Engineer: The target is L-dopachrome isomerase from Marasmiineae, and the site is a group of loops beside a short helix near its C-terminus. The binder is a nanobody, numbered sequentially along its chain.

Target: MPTVEVKTNVKIDDVPAYILKLSKFSVETLSKPESYMNVIVSQNVPMSFNGTLDPAFQCTITSLGNINPDANVKYSAAFSKFFEETLKVPNDRGYITFIDPGRSHLGYQGTTFAELFGGKK

Starting nanobody: QVQLVESGGGSAQPGGSLRLSCAVSGSTDKIATAGWFRQAPGKQRELVARIIVRIDRINYADSVKGRFTISRDNGWNTVYLQSNSLKPEDSAVYYCNVELAIPEVDELEPYWGQGTQVTVSS

Structure prediction before any mutation:
């Protein structure tokens, strides 16, 4: 189910290719299958960090069951390195928000993951 | 893990009927959804009918409502699609799909059959 959303003030020359590259990277890093991976990239978004308009990013990662303090440290390191390499943004000019919404707060197929996982009655 | 094998495809006249079956082998107690999709040449695969197992809720594509009926046996070892009042536009490869809930990693995992051809004369 993971969603990965990146906003940046950096221009990305080939956005579709970048989306697919980030998707593959996210599969490996989050240890989640690509079948339900959702990736959104917004380039050229006006933003500041520390009161300047220099290159920056915001990233939100939403995932069930694998968001926790120890794992998040590893995710933060890996995603920050990925953005530094691909966007040329230093790791201190963007935040990565980690969210586990819980099964009952995540909708899919007109229902929730709580109902999808609830089994037969 | 499950394996899916479709059967019951073939040729029909307009207005005819076909009953598709999907044999589900393996562990069925984790099935979250079961359904049928179809794909005509040069088109995207589209949902035909799906059951959400826990609530026994059935969704049909608008194009098949009132003509097609999805059902299953009590053990979820077979999923059926009764396809009535067939039209030439129903011609496609029909795929059985299940999504297993994998609680250990909080994920769904999709499984697909190999497909069965349905051809309705024009």
């Amino acid at each position: 189910m993971p969603t990965v959303e990146v906003k940046t003030n950096v221009k990305i020359d080939d956005v579709p290719a970048y989306i697919l590259k980030l998707s593959k990277f996210s599969v490996e890093t989050l240890s989640k299958p690509e079948s339900y991976m959702n990736v959104i990239v917004s380039q050229n978004v006006p933003m500041s960090f520390n009161g300047t308009l220099d290159p920056a990013f915001q990233c939100t990662i939403t995932s069930l069951g694998n968001i926790n303090p120890d794992a998040n440290v590893k995710y933060s390191a890996a995603f920050s390195k990925f953005f530094e390499e691909t966007l040329k943004v230093p790791n201190d000019r963007g935040y990565i928000t980690f969210i586990d919404p819980g099964r009952s707060h995540l909708g899919y197929q007109g229902t929730t993951f709580a109902e999808l996982f609830g089994g037969k009655k | 893990q499950v394996q899916l094998v479709e059967s019951g495809g073939g040729s029909a006249q307009p207005g005819g009927s076909l009953r598709l079956s999907c044999a589900v082998s393996g562990s069925t107690d984790k099935i979250a959804t079961a359904g049928w999709f179809r794909q005509a040449p040069g088109k995207q695969r589209e949902l035909v009918a799906r059951i959400i197992v826990r609530i026994d809720r059935i969704n049909y594509a608008d194009s098949v409502k009132g003509r097609f009926t999805i059902s299953r046996d009590n053990g979820w070892n077979t999923v059926y699609l009764q396809s009535n009042s067939l039209k030439p536009e129903d011609s496609a490869v029909y795929y059985c799909n299940v999504e297993l809930a994998i609680p250990e990693v909080d994920e769904l995992e999709p499984y697909w059959g190999q497909g069965t051809q349905v051809t309705v004369s024009s």

How do they meet?

Analyst: All structures and binding effects here are a model's predictions, plausible guesses rather than measurements. Binder CDR3 lies across the target's aromatic Y36, Y108, F113 and F117 and reaches its charged K32 and R103. CDR2 meets target Q109, T111 and E115.

Engineer: With that as the baseline, summarise the binding consequence of A101L/D106Q in CDR3.

Analyst: Reduced binding is predicted. Leucine still rests on target F117, but glutamine turns the salt bridge with target R103 into a hydrogen bond, and the backbone bond to target K32 disappears. Losing the charge may matter, though neither mutation is isolated.

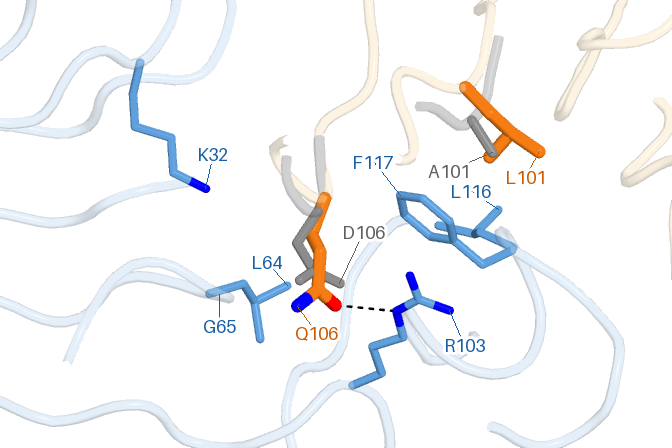
D106Q/A101L near target K32, R103 and F117, with old side chains gray, new ones orange and target residues blue. The close-ups each come from a single predicted structure, whose polar contacts are dashed; some don't hold up in repeat predictions, and the text doesn't count them.

Engineer: What is the expected affinity change for T33S/A101P?

Analyst: A decrease. In CDR1, serine keeps a faint contact with target Q109 but loses another with target L116. Proline still meets target F117, although its ring might constrain the CDR3 backbone unfavorably.

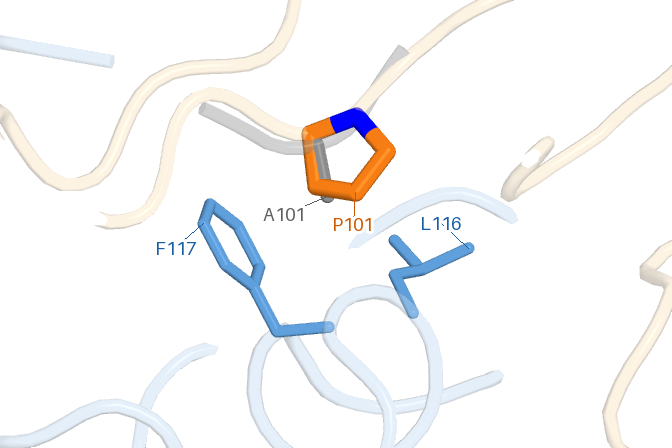
A101P beside target L116 and F117.

Engineer: Is the CDR2 mutant R50K/I52V worse at binding than the baseline?

Analyst: No, it is predicted to be about equivalent, so the baseline stays. Lysine hydrogen-bonds to target Q109 where arginine packs, while the shorter valine only grazes target T111. These conservative changes may be minor or may offset each other.

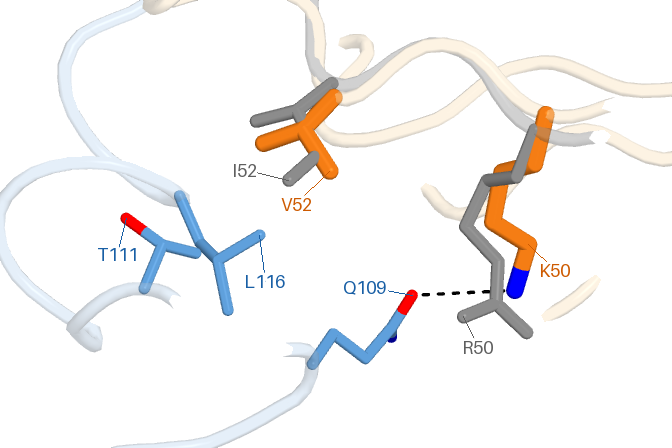
I52V/R50K beside target Q109, T111 and L116.

Engineer: Summarise what I102V does to binding.

Analyst: Predicted binding is essentially unaltered, and the mutation is not kept. Either side chain at this CDR3 position only brushes target F117, so one methyl group probably matters little.

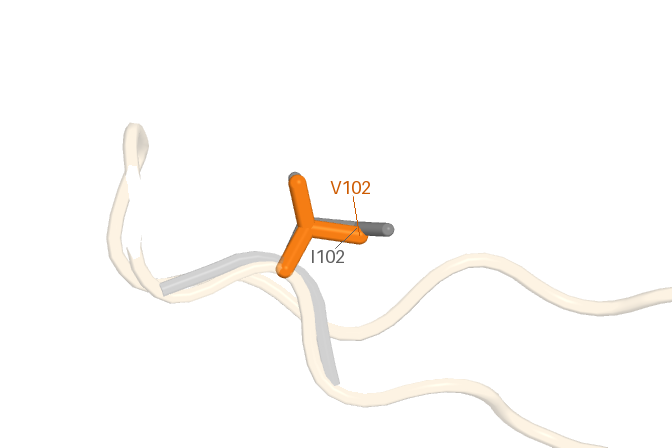
I102V, with no target residue near enough to draw.

Engineer: What affinity change is expected for L108M in CDR3?

Analyst: An increase, making this the baseline. Leucine contacts target Y36, Y108 and F113; methionine keeps both tyrosines and exchanges F113 for target M1 and F117. Its longer, flexible chain may fit this aromatic cluster better. The gain comes despite binder E107 losing its salt bridge to target K32.

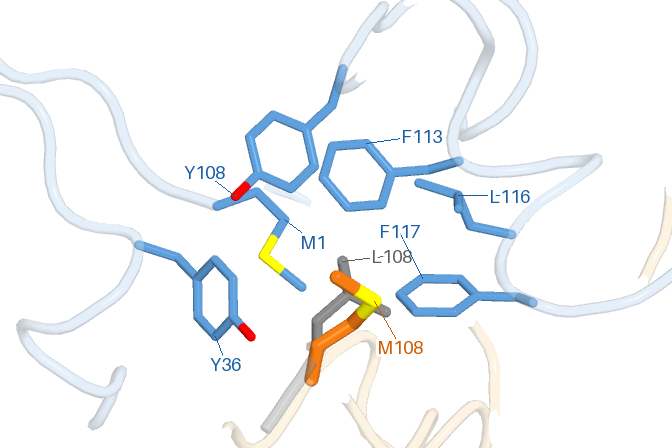
L108M among target M1, Y36, Y108, F113 and F117.

Engineer: Is T33G worse at binding than this baseline?

Analyst: Yes, it is predicted to be worse. Threonine only skims target Q109 and L116, and glycine makes no lasting contact. So small a loss explains little; glycine may instead loosen CDR1.

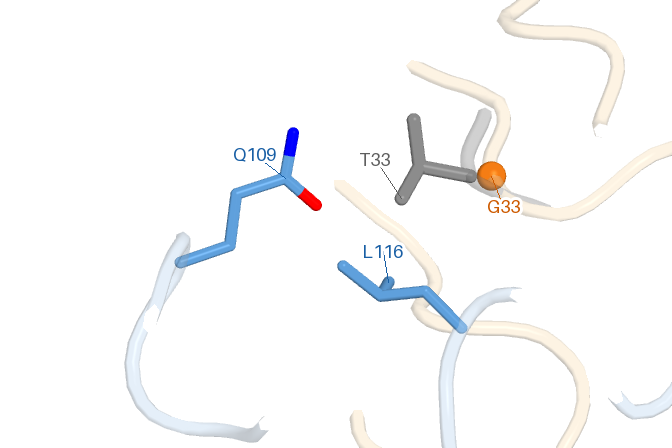
T33G near target Q109 and L116.

Engineer: Summarise the binding consequence of R54Y/D106W.

Analyst: Modelled binding is reduced. In CDR2, tyrosine retains arginine's contacts with target E115 and G118 and adds G119. Tryptophan lies against target L64, G65 and R103 but cannot form aspartate's salt bridge, and binder P103 loses its backbone bond to that same arginine. Those polar losses are a plausible cause.

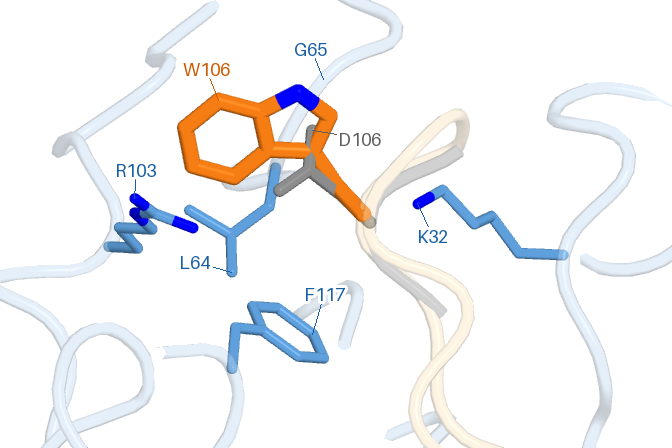
D106W beside target K32, L64, G65 and R103.

Engineer: What is the expected affinity change for A32Y/A101I?

Analyst: A large decrease. In CDR1, tyrosine presses against target L116 and F117, where alanine only grazes the former, and isoleucine stays on F117. However, CDR2 rearranges its contacts, losing packing on target Q109 and T111 and a bond to target G110. The added bulk may shift how the binder sits.

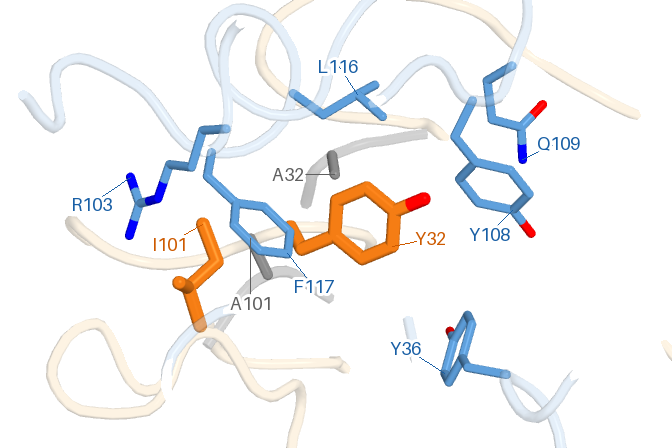
A32Y/A101I near target Q109, L116 and F117.

Engineer: Does R54G/D106Y bind worse than the baseline?

Analyst: Yes, far worse in the prediction. Glycine gives up nearly all of arginine's contact with target E115 and G118, while tyrosine forfeits the salt bridge to target R103. Binder V105 and E107 also lose contacts with target K32, so both loops seem to suffer.

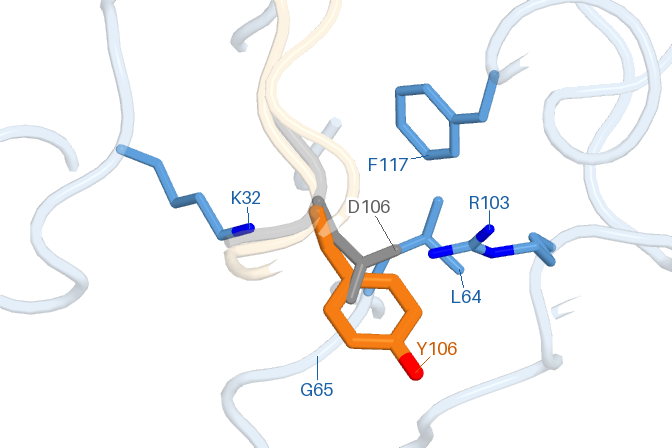
D106Y near target K32, L64, G65 and R103.

Engineer: Summarise how P103Q/M108V in CDR3 affects binding.

Analyst: Predicted binding is greatly reduced. Glutamine hydrogen-bonds to target R103 and the F117 backbone, but valine reaches only target Y36 and F113, losing methionine's other partners. Binder D106 also loses its backbone bond to target K32. A shorter side chain at 108, a looser loop without proline, or both could be responsible.

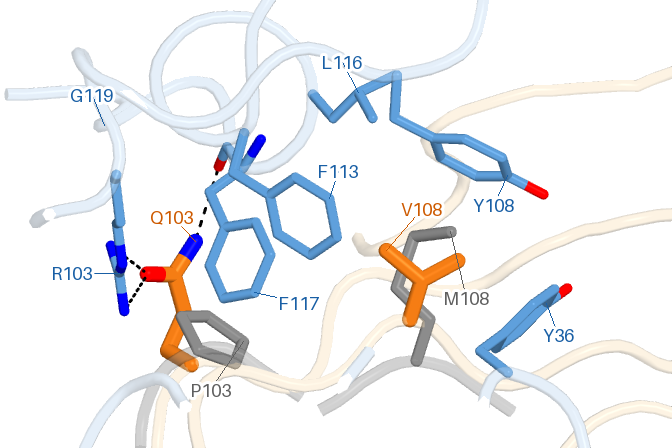
M108V/P103Q among target Y36, R103, F113 and F117.

Engineer: What affinity change is expected for I55H/E107Y?

Analyst: A large decrease. In CDR2, histidine keeps contact with target E115 and adds a hydrogen bond to it. In CDR3, tyrosine sits on target P33 and Y36 instead of K32 and P33. Binder D106 loses its backbone bond to target K32, and binder P110 leaves target Y36, suggesting that the ring displaces the loop.

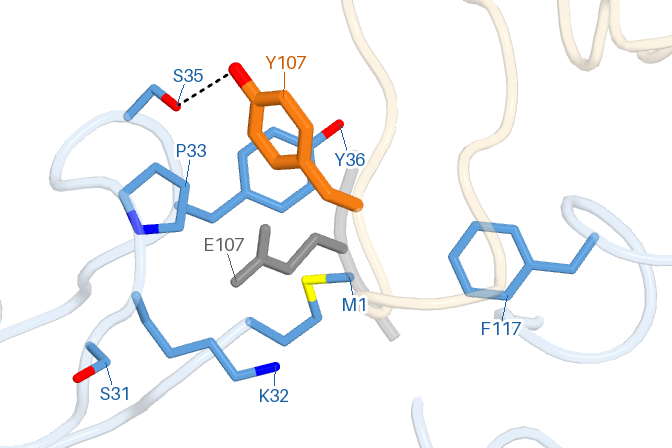
E107Y beside target K32, P33 and Y36.

Engineer: Is T33E/R57E worse at binding than the baseline?

Analyst: Yes, it is predicted to be much worse. The mutant has no reliable placement, so its contacts cannot explain why. In the baseline, binder T33 lies near target Q109 and L116, and R57 in CDR2 bonds to the target's G110 backbone. Added negative charge may be unwelcome there.

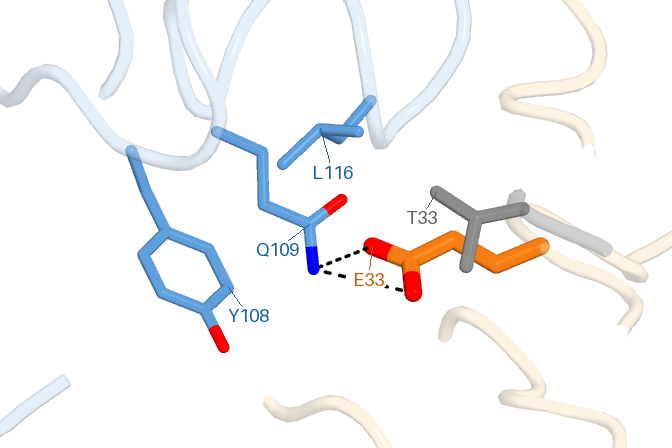
T33E with target Y108, Q109 and L116.

Engineer: Summarise the binding consequence of R54K/D106Y.

Analyst: Reduced binding is expected. Lysine preserves contact with target E115 and G118, while tyrosine again loses the salt bridge to target R103. The drop is smaller than with R54G/D106Y, which suggests that a side chain reaching the target from position 54 helps.

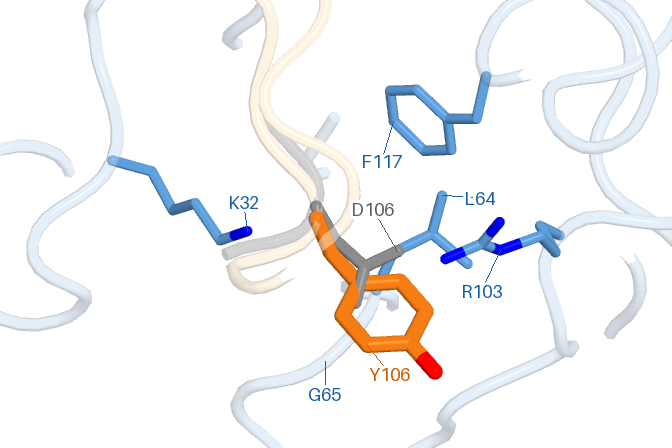
D106Y with target K32, R103 and F117.

Engineer: What is the expected affinity change for D106F/E107Y?

Analyst: A large decrease. The binding arrangement is too uncertain to read new contacts from it. Two acidic residues near target K32 and R103 become bulky, neutral rings, which plausibly suits that positive patch poorly.

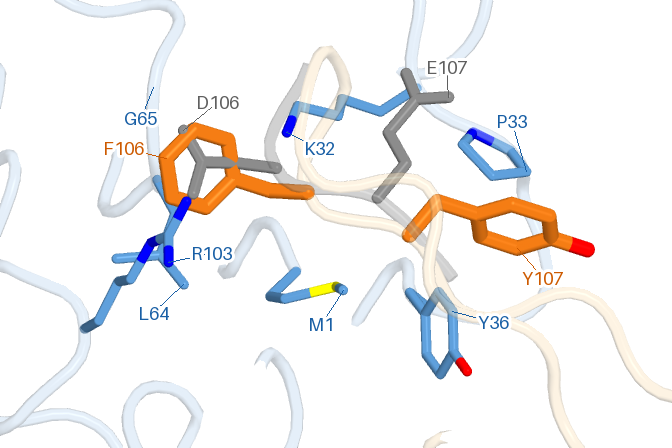
D106F/E107Y with target K32, P33, L64 and R103.

Engineer: Is I55D/P110M worse at binding than the baseline?

Analyst: No, it is predicted to be better and becomes the baseline. Aspartate gives up isoleucine's contact with target E115, while methionine in CDR3 rests on target Y36 as proline does. Binder R54 gains a backbone-to-backbone hydrogen bond with target K121, although like charges also draw close around the target's tail. That bond may help, but the mutated residues' own contacts do not explain the gain.

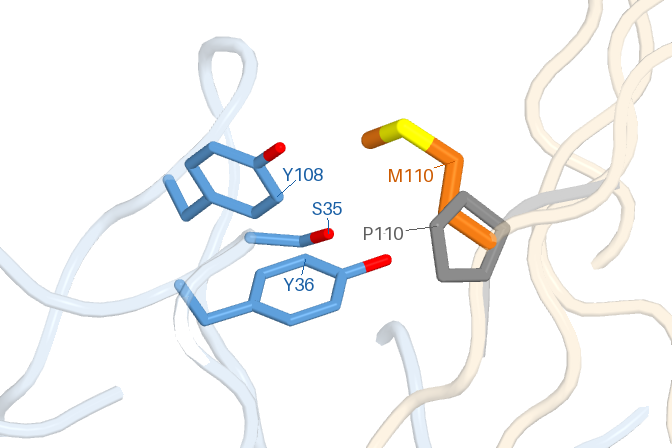
P110M beside target S35, Y36 and Y108.

Engineer: Summarise what R57N does to binding.

Analyst: Computed binding is about unaltered, so arginine stays. Asparagine loses the hydrogen bond to the target's G110 backbone and finds no stable replacement, suggesting that this bond is dispensable.

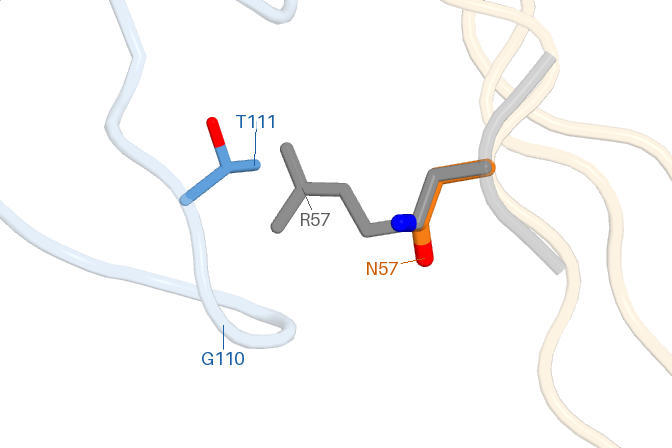
R57N near target G110 and T111.

Engineer: What affinity change is expected for R54Y/E107T?

Analyst: An increase, and both mutations are kept. Tyrosine loses arginine's salt bridge to target E115 and bonds to target G118 and G119. It still lies against target E115 and K121 and keeps the backbone bond to that lysine, without placing a positive charge beside it. Threonine only brushes target K32, where glutamate packs. Relief of repulsion may help, though binder D55 now sits near the like-charged target E115, and neither mutation can be credited alone.

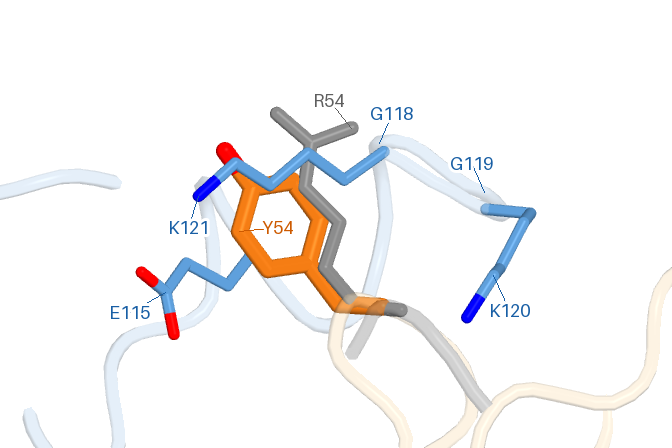
R54Y beside target E115, G118, G119 and K121.

Engineer: Which design is best overall?

Analyst: The one carrying R54Y/I55D/E107T/L108M/P110M. It is predicted to bind far better than the start, with a confidently modelled interface.

Final nanobody: QVQLVESGGGSAQPGGSLRLSCAVSGSTDKIATAGWFRQAPGKQRELVARIIVYDDRINYADSVKGRFTISRDNGWNTVYLQSNSLKPEDSAVYYCNVELAIPEVDTMEMYWGQGTQVTVSS

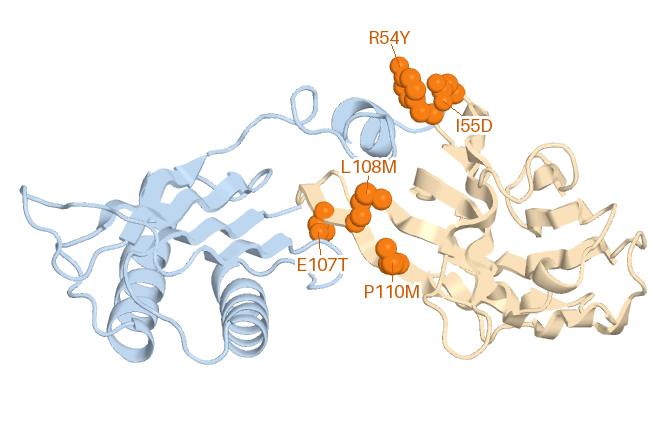
The whole final complex, with the target pale blue, the binder pale orange and side chains that differ from the start as orange spheres.

Engineer: What does this target want from a binder?

Analyst: The predictions favor a CDR3 that combines hydrophobic packing with polar anchors. Flexible methionine at binder 108, the only individually isolated gain, ends up against target M1, Y36, F113 and F117. Binder E99 hydrogen-bonds to target Y36 and Q109, the backbones of binder V105 and D106 hold target K32, and D106 pairs with target R103. Every mutant replacing that aspartate fares worse, though each carries a second mutation. The same caveat applies to keeping small A101 and rigid P103 of the binder against target F117.

Around that core, the predictions favor a CDR2 that engages the target's tail, with binder Y54 on target E115 and K121 and binder D56 paired with target K120. Binder Y54 with T107, and D55 with M110, are supported only as pairs.

They disfavor glycine at binder 33 or 54 and, less certainly, aromatic rings at 106 or 107, added bulk at 32 and 101, and glutamates at 33 and 57 together. Extra local contacts appear to be a poor trade when they disturb the anchors of these loops.